# Mutating an antibody Fv against a Pseudomonas Zn-ribbon protein

The target was the DUF2116 family Zn-ribbon domain-containing protein from Pseudomonas.

Target sequence: MTTDNKHCVCAVCSADISGKRSDALTCSDRCRAKQSRKNKQQSVLVSIRVPLLTYTNMVIAAMKAKSNGVNEHLKSIVMEKFK

Starting Fv, with heavy chain (HC) and light chain (LC) each numbered sequentially: VH: QVQLVQSGAEVKKPGASVKLSCKASGYTFTDYIIHWVRQAPGQSLEWLGWIFPSDGDTQYSQKFQDRVTITRDTSARTSYMELSSLRSGDTAVYFCARDKHKYGSFAFHYWGKGTLVTVSS VL: DIQMTQSPDSLAVSLGERATINCKSSQSAYEENLDLYLVAWYQQKPGQPPKVLIYWGSTRASGVPDRFSASGSGTDFTLTISSLQAADVAVYYCHQLHGGIFTFGQGTKVEIK

Structure prediction before any mutation:
Amino acid sequence: MTTDNKHCVCAVCSADISGKRSDALTCSDRCRAKQSRKNKQQSVLVSIRVPLLTYTNMVIAAMKAKSNGVNEHLKSIVMEKFK
Amino acid sequence: QVQLVQSGAEVKKPGASVKLSCKASGYTFTDYIIHWVRQAPGQSLEWLGWIFPSDGDTQYSQKFQDRVTITRDTSARTSYMELSSLRSGDTAVYFCARDKHKYGSFAFHYWGKGTLVTVSS
Amino acid sequence: DIQMTQSPDSLAVSLGERATINCKSSQSAYEENLDLYLVAWYQQKPGQPPKVLIYWGSTRASGVPDRFSASGSGTDFTLTISSLQAADVAVYYCHQLHGGIFTFGQGTKVEIK
């Protein structure tokens, strides 16, 4: 018997799953597949403001790195730094 | 005042190499990219490549990357462009050029007067 | 390989009339964080190096008369001379930066009709 403070609902559709194994997160294979697609698409937009002169230096850095632009080059730096 | 002084005209035979110079004055040489551009008589401008003088890093046009080498000597405040395996189609005026600002308009505001290279058999 | 194609190859325009030069690129030079294009226009007269007219797509260089203007979006760019003068007889080149590579168009010769 589960305790009163454990609410077991499907992470996708909110259907009651309290009768399933304690490690269940979704009510069905369909909802499990939907959750997996959501997780793979997770991303966060980070916005910063820099002086114009700093930005044009970032363009030069992207040129030196043979990158397809500032955004691609910045992403590669961030991904490397925080991997 | 910014000046880019280029070496004198050259006459070469097919198969030879040529090394041209571009001496900079009136600014901090290591702070600005130097570009090399050529123009055959009556023809369009062709960008050959750039060099960043502080570290010597370069990028070349795909058309010329197998034959062009751009270098610099920071103590001489001079960039060099070497073109190998010359052919008659390499007859052109070769320019060096620089952007307006260290932080870039990404257009070439300063130009040398150009060096004529003639390739003839 | 980036290509810039100008049209027309040559153009004859009466004094005081509008001259329009088009340039099409195989790759966009859009710099989204500045909301502008890294495109420039040059004027070249015989025996001289090129002279910058426009940079950043539409910014007029110092000393360039108001009759020169440029616009464009995507891969299509235009230089306009609103009232052609004798001093404007020259060859005009478009130019872009993309991926660390600078590319010139083939040029457009402008003459007086």

All structures, and every verdict on whether binding rose, fell or held steady, came from computation rather than experiment.

1. LC L34F with LC F102Y weakened predicted binding. These mutations put an aromatic ring in CDR-L1 and a hydroxyl in CDR-L3. Neither the mutant nor the start docked reliably, so contacts could not explain the difference. The start remained the working design.

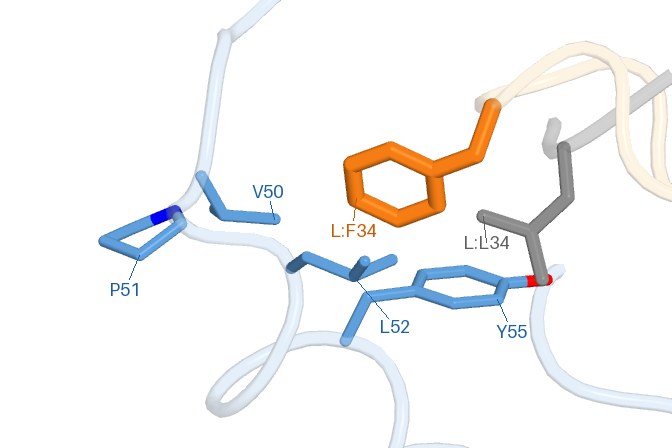
LC L34F near target Val50, Pro51, Leu52 and Tyr55, with old side chains gray, new ones orange and target residues blue. Only one of the repeated predictions is pictured each time, with dashes for its possible hydrogen bonds; only those that persist from model to model count as bonds in the text.

2. Combining HC D55G, LC N33Y and LC L34S also gave weaker predicted binding. CDR-H2 lost a negative charge, while CDR-L1 gained a ring and exchanged a leucine for a small polar residue. With placement still uncertain, no cause could be assigned, and the mutant was dropped.

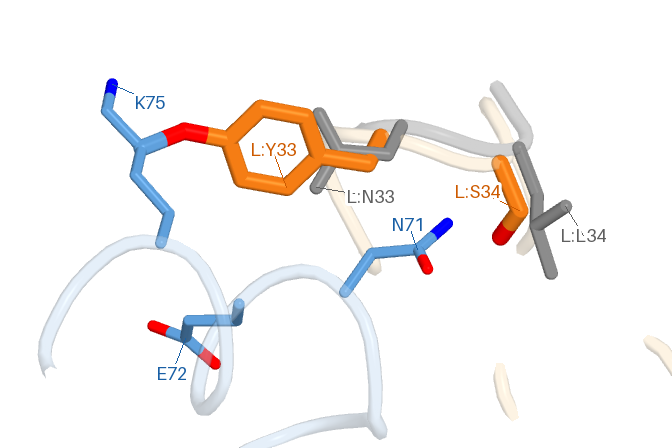
LC N33Y and L34S near target Asn71, Glu72 and Lys75, with the old binder overlaid on the new pose.

3. With HC Y103L, LC L34H and LC L97F, predicted binding fell below that of the start. CDR-H3 lost an aromatic ring and two light-chain loops each gained one, but no dependable interface emerged to interpret. None of the mutations was kept.

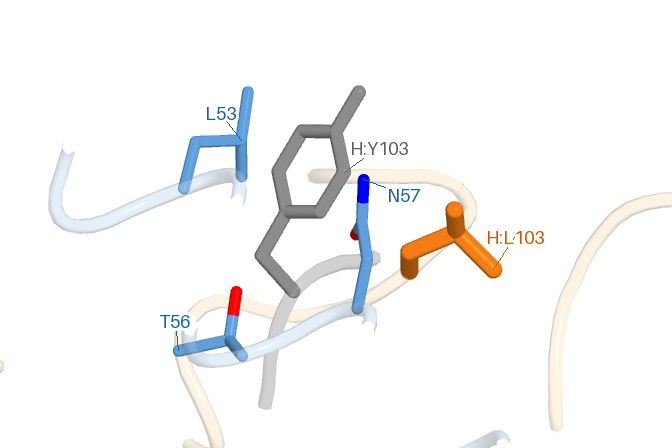
HC Y103L beside target Leu53, Thr56 and Asn57.

4. The mutant carrying HC D57S and LC N33F was predicted to bind more weakly and was discarded. It removed an acid from CDR-H2 and replaced a hydrogen-bonding amide in CDR-L1 with a nonpolar ring. Its unresolved pose offered no explanation.

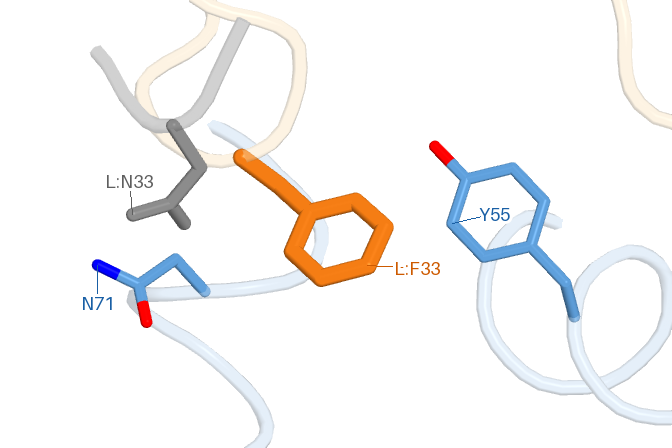
LC N33F near target Tyr55 and Asn71, with the old binder overlaid on the new pose.

5. HC F106I plus LC G99H lowered predicted binding. A branched side chain replaced a ring in CDR-H3, and CDR-L3 gave up a flexible glycine. Either might have altered a loop's shape, but no trustworthy contacts were available to check. The start was retained.

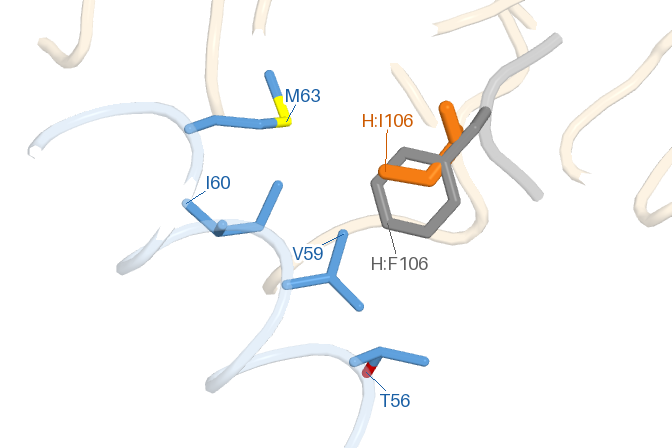
HC F106I among target Thr56, Val59, Ile60 and Met63.

6. HC Q59R and HC Y103F left predicted binding about the same. Adding a positive charge to CDR-H2 and removing a hydroxyl from CDR-H3 did not settle the Fv on the target, so the working design stayed as it was.

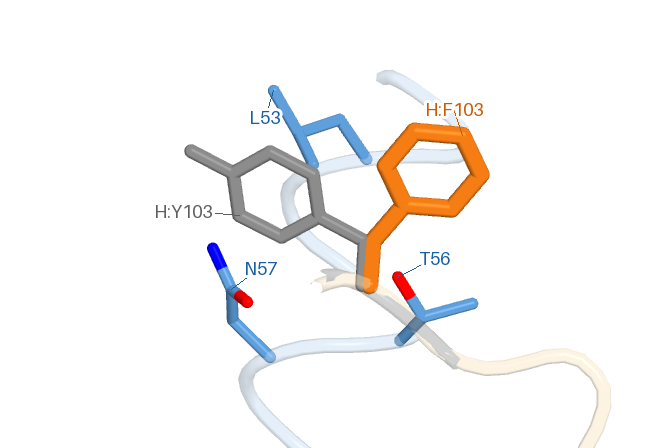
HC Y103F beside target Leu53, Thr56 and Asn57.

7. HC H101R with LC L34V made predicted binding far stronger. For the first time the Fv had a credible pose, with HC Arg101 in CDR-H3 grazing target Leu53 and LC Val34 in CDR-L1 resting against target Tyr55, both helical residues. Arginine reaches farther than histidine, and valine offers a compact nonpolar surface, though these modest contacts hardly explained so large a gain. The pair entered the working design together.

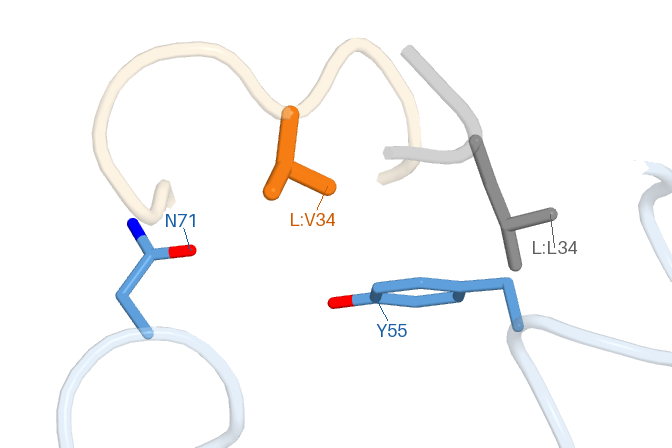
LC L34V near target Tyr55 and Asn71, with the old binder overlaid on the new pose.

8. After HC Y103H, LC E31N and LC H98W, predicted binding was far weaker. HC Tyr103 had packed against target Asn57 and made a backbone hydrogen bond to Thr56. LC Glu31 had lain against target Gly69 and Asn71, hydrogen-bonding to the backbone of Val70 and Asn71, while LC His98 had only brushed target Asn68. The mutant no longer docked convincingly. Losing the acid or the tyrosine's packing, or adding a bulky tryptophan, could each have contributed. It was set aside.

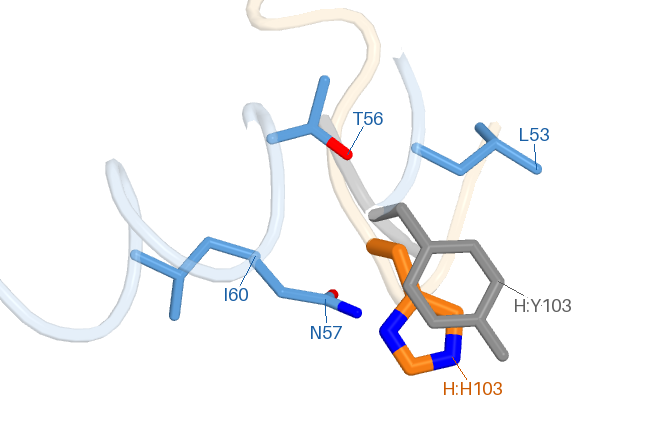
HC Y103H near target Leu53, Thr56, Asn57 and Ile60.

9. HC K102E and LC E31D strengthened predicted binding, and both were kept. HC Lys102 had lacked a steady partner, whereas Glu102 lightly touched target Leu52 and Leu53. The shorter LC Asp31 left the region around target Asn71 to pack against Tyr55 and hydrogen-bond with it. The pose shifted too: HC Ile33 gained packing on target Ile60 and Met63, and HC Trp50 on Lys64. Meanwhile HC Asp57 lost its salt bridges to target Lys64 and Lys66, and HC Thr58 its backbone hydrogen bond to Lys66. The new packing may have outweighed those losses.

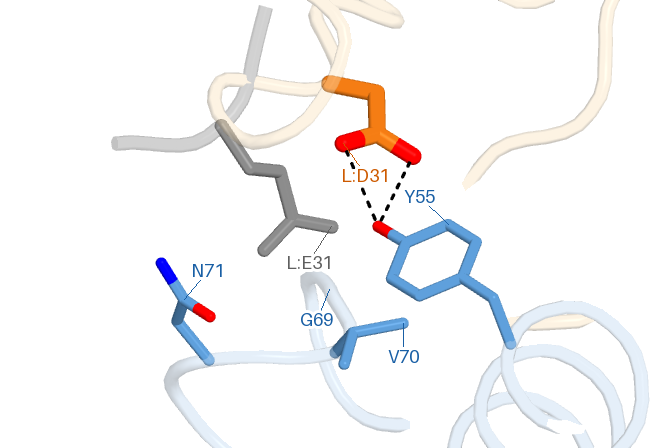
LC E31D with target Tyr55, Gly69, Val70 and Asn71.

10. Predicted binding grew stronger with HC D57A, LC L38F and LC F102M. HC Ala57 packed against target Lys64 as the aspartate had, suggesting that the charge was dispensable once its salt bridges were gone. LC Phe38 reached target Val59, where leucine had made no lasting contact, while LC Met102 touched target Met63 more lightly than phenylalanine had. The new nonpolar contact with Val59 was a plausible source of the gain, although it was not tested alone. All three mutations were carried forward.

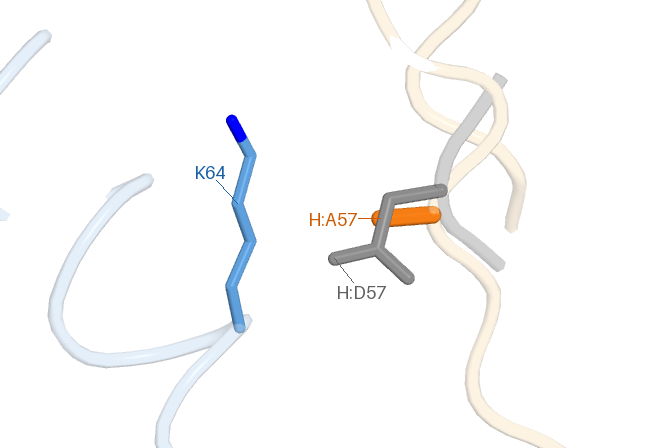
HC D57A beside target Lys64.

11. HC R101H with LC D31F left predicted binding far weaker. In the working design, HC Arg101 hydrogen-bonded to target Thr56 and Asn57 and packed against Thr56 and Ile60, while LC Asp31 hydrogen-bonded to and packed against target Tyr55. Histidine lacks arginine's reach, and phenylalanine's side chain cannot make a conventional hydrogen bond. Two polar anchors were probably lost at once, and no reliable pose remained. The mutant was rejected.

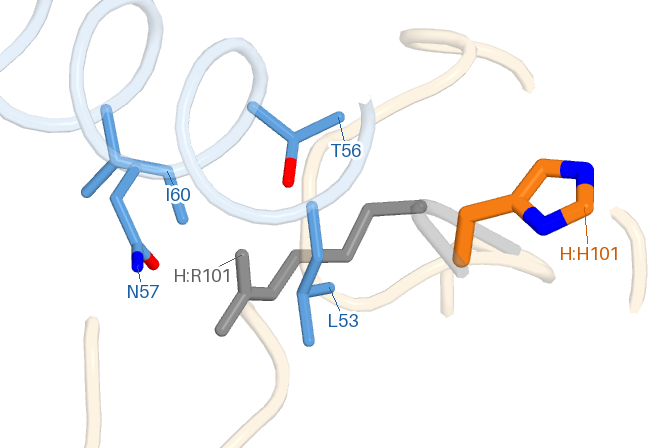
HC R101H near target Leu53, Thr56, Asn57 and Ile60, with the mutant overlaid on the earlier pose.

12. HC S54E and LC M102F made little difference to predicted binding. Neither serine nor glutamate at HC 54 engaged the target consistently. Restoring LC Phe102 brought back fuller packing against target Met63 without an evident benefit, so this position seemed to tolerate either hydrophobic side chain. The working design was unchanged.

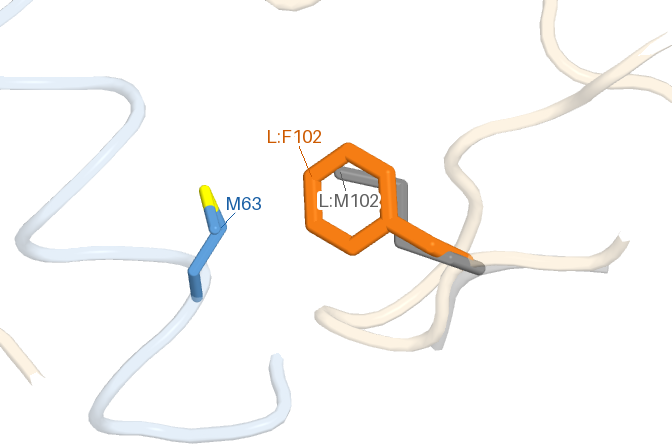
LC M102F beside target Met63.

13. With LC V34L and LC L36V, predicted binding became stronger. LC Val34 by now only skimmed target Tyr55, and the longer leucine packed against it. LC 36 had no stable target contact as either residue, so any effect there was presumably indirect, through the shape of CDR-L1. Both mutations were kept. Recovering the original Leu34 also hinted that HC Arg101 had mattered more than the valine in mutant 7.

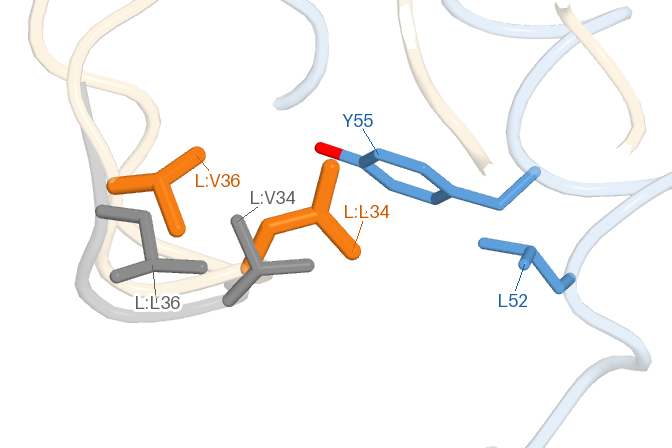
LC V34L and L36V near target Leu52 and Tyr55.

14. HC Q59Y, HC E102A and LC E32N together weakened predicted binding. HC Tyr59 lay against target Lys66 as glutamine had, and HC Ala102 kept only a light touch on target Leu53. LC Asn32, shorter than glutamate and neutral, lost the hydrogen bond and most of the packing with target Asn71. Elsewhere, HC Arg101 let go of target Thr56, and HC Ile33 of Met63. New packing on target Leu52 by HC Tyr103 and LC Trp56 apparently did not compensate, and the mutant was dropped.

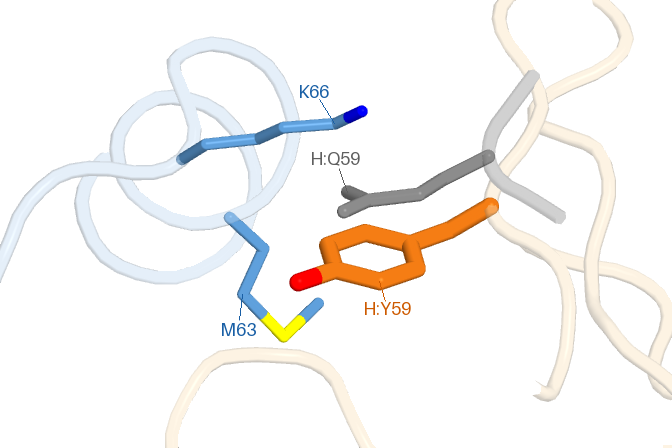
HC Q59Y near target Met63 and Lys66.

15. For HC G104K with LC N33V, predicted binding was weaker. HC Gly104 had barely met target Leu52 and Thr56, whereas Lys104 packed on Thr56 and Ile60, hydrogen-bonded to Asn57 and made a backbone hydrogen bond to Thr56. It may have competed with HC Arg101, which lost its own bond to Thr56. LC Val33 still packed on target Tyr55 but lacked asparagine's hydrogen bonds to Tyr55 and Asn71. Packing increased at target Leu52 and Leu53, while HC Ile33 lost target Met63 and HC Gln59 lost Lys66. Neither mutation was kept.

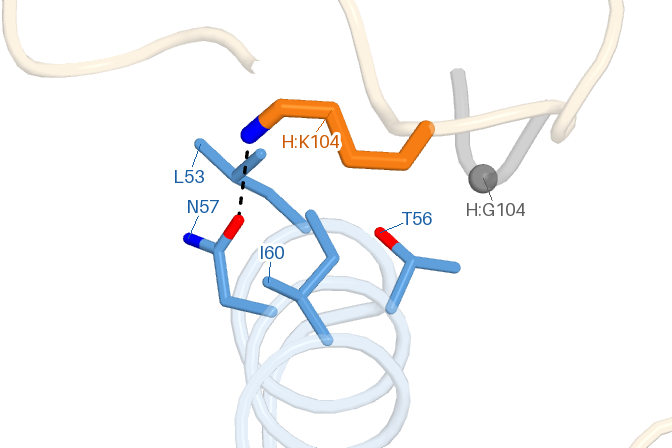
HC G104K near target Leu53, Thr56, Asn57 and Ile60, with the old binder overlaid on the new pose.

Mutant 13 was the best design overall, with a confidently modelled interface and far stronger predicted binding than the start. It carried HC D57A, H101R and K102E, and LC E31D, L36V, L38F and F102M.

Final sequence: VH: QVQLVQSGAEVKKPGASVKLSCKASGYTFTDYIIHWVRQAPGQSLEWLGWIFPSDGATQYSQKFQDRVTITRDTSARTSYMELSSLRSGDTAVYFCARDKREYGSFAFHYWGKGTLVTVSS VL: DIQMTQSPDSLAVSLGERATINCKSSQSAYDENLDVYFVAWYQQKPGQPPKVLIYWGSTRASGVPDRFSASGSGTDFTLTISSLQAADVAVYYCHQLHGGIMTFGQGTKVEIK

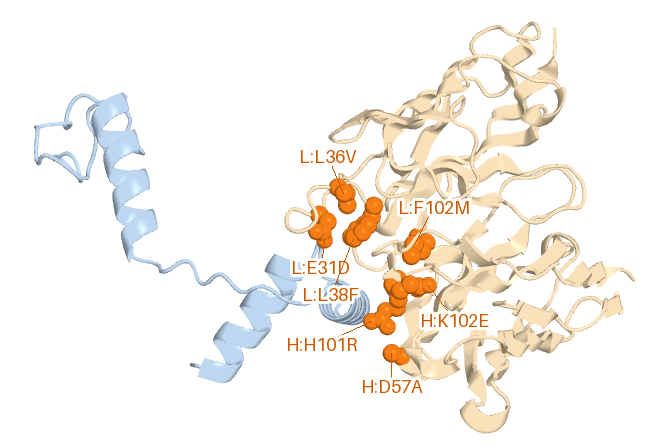
The final complex, with the target pale blue, the binder pale orange and side chains that differ from the start as orange spheres.

For this target, the predictions favor nonpolar cover over helical Val59, Ile60 and Met63, supplied by HC Ile33, Trp50, Phe52 and Phe106 and LC Phe38 and Leu97. Beside that patch, they favor a long hydrogen-bond donor, HC Arg101, reaching target Thr56, Asn57 and the Leu53 backbone. Target Tyr55 and Asn71 suit acids and amides at LC Asp31, Glu32 and Asn33, with LC Leu34 packing on the tyrosine. Target Lys64 takes a salt bridge from HC Asp55 and packing from HC Trp50, Phe52 and Ala57, while HC Gln59 lies against target Lys66.

Although mutations were never tested singly, the predictions argue against shortening HC Arg101, crowding it from HC 104, or stripping hydrogen-bonding groups from LC 31 to 33. They also discourage trading these anchors for extra packing around target Leu52.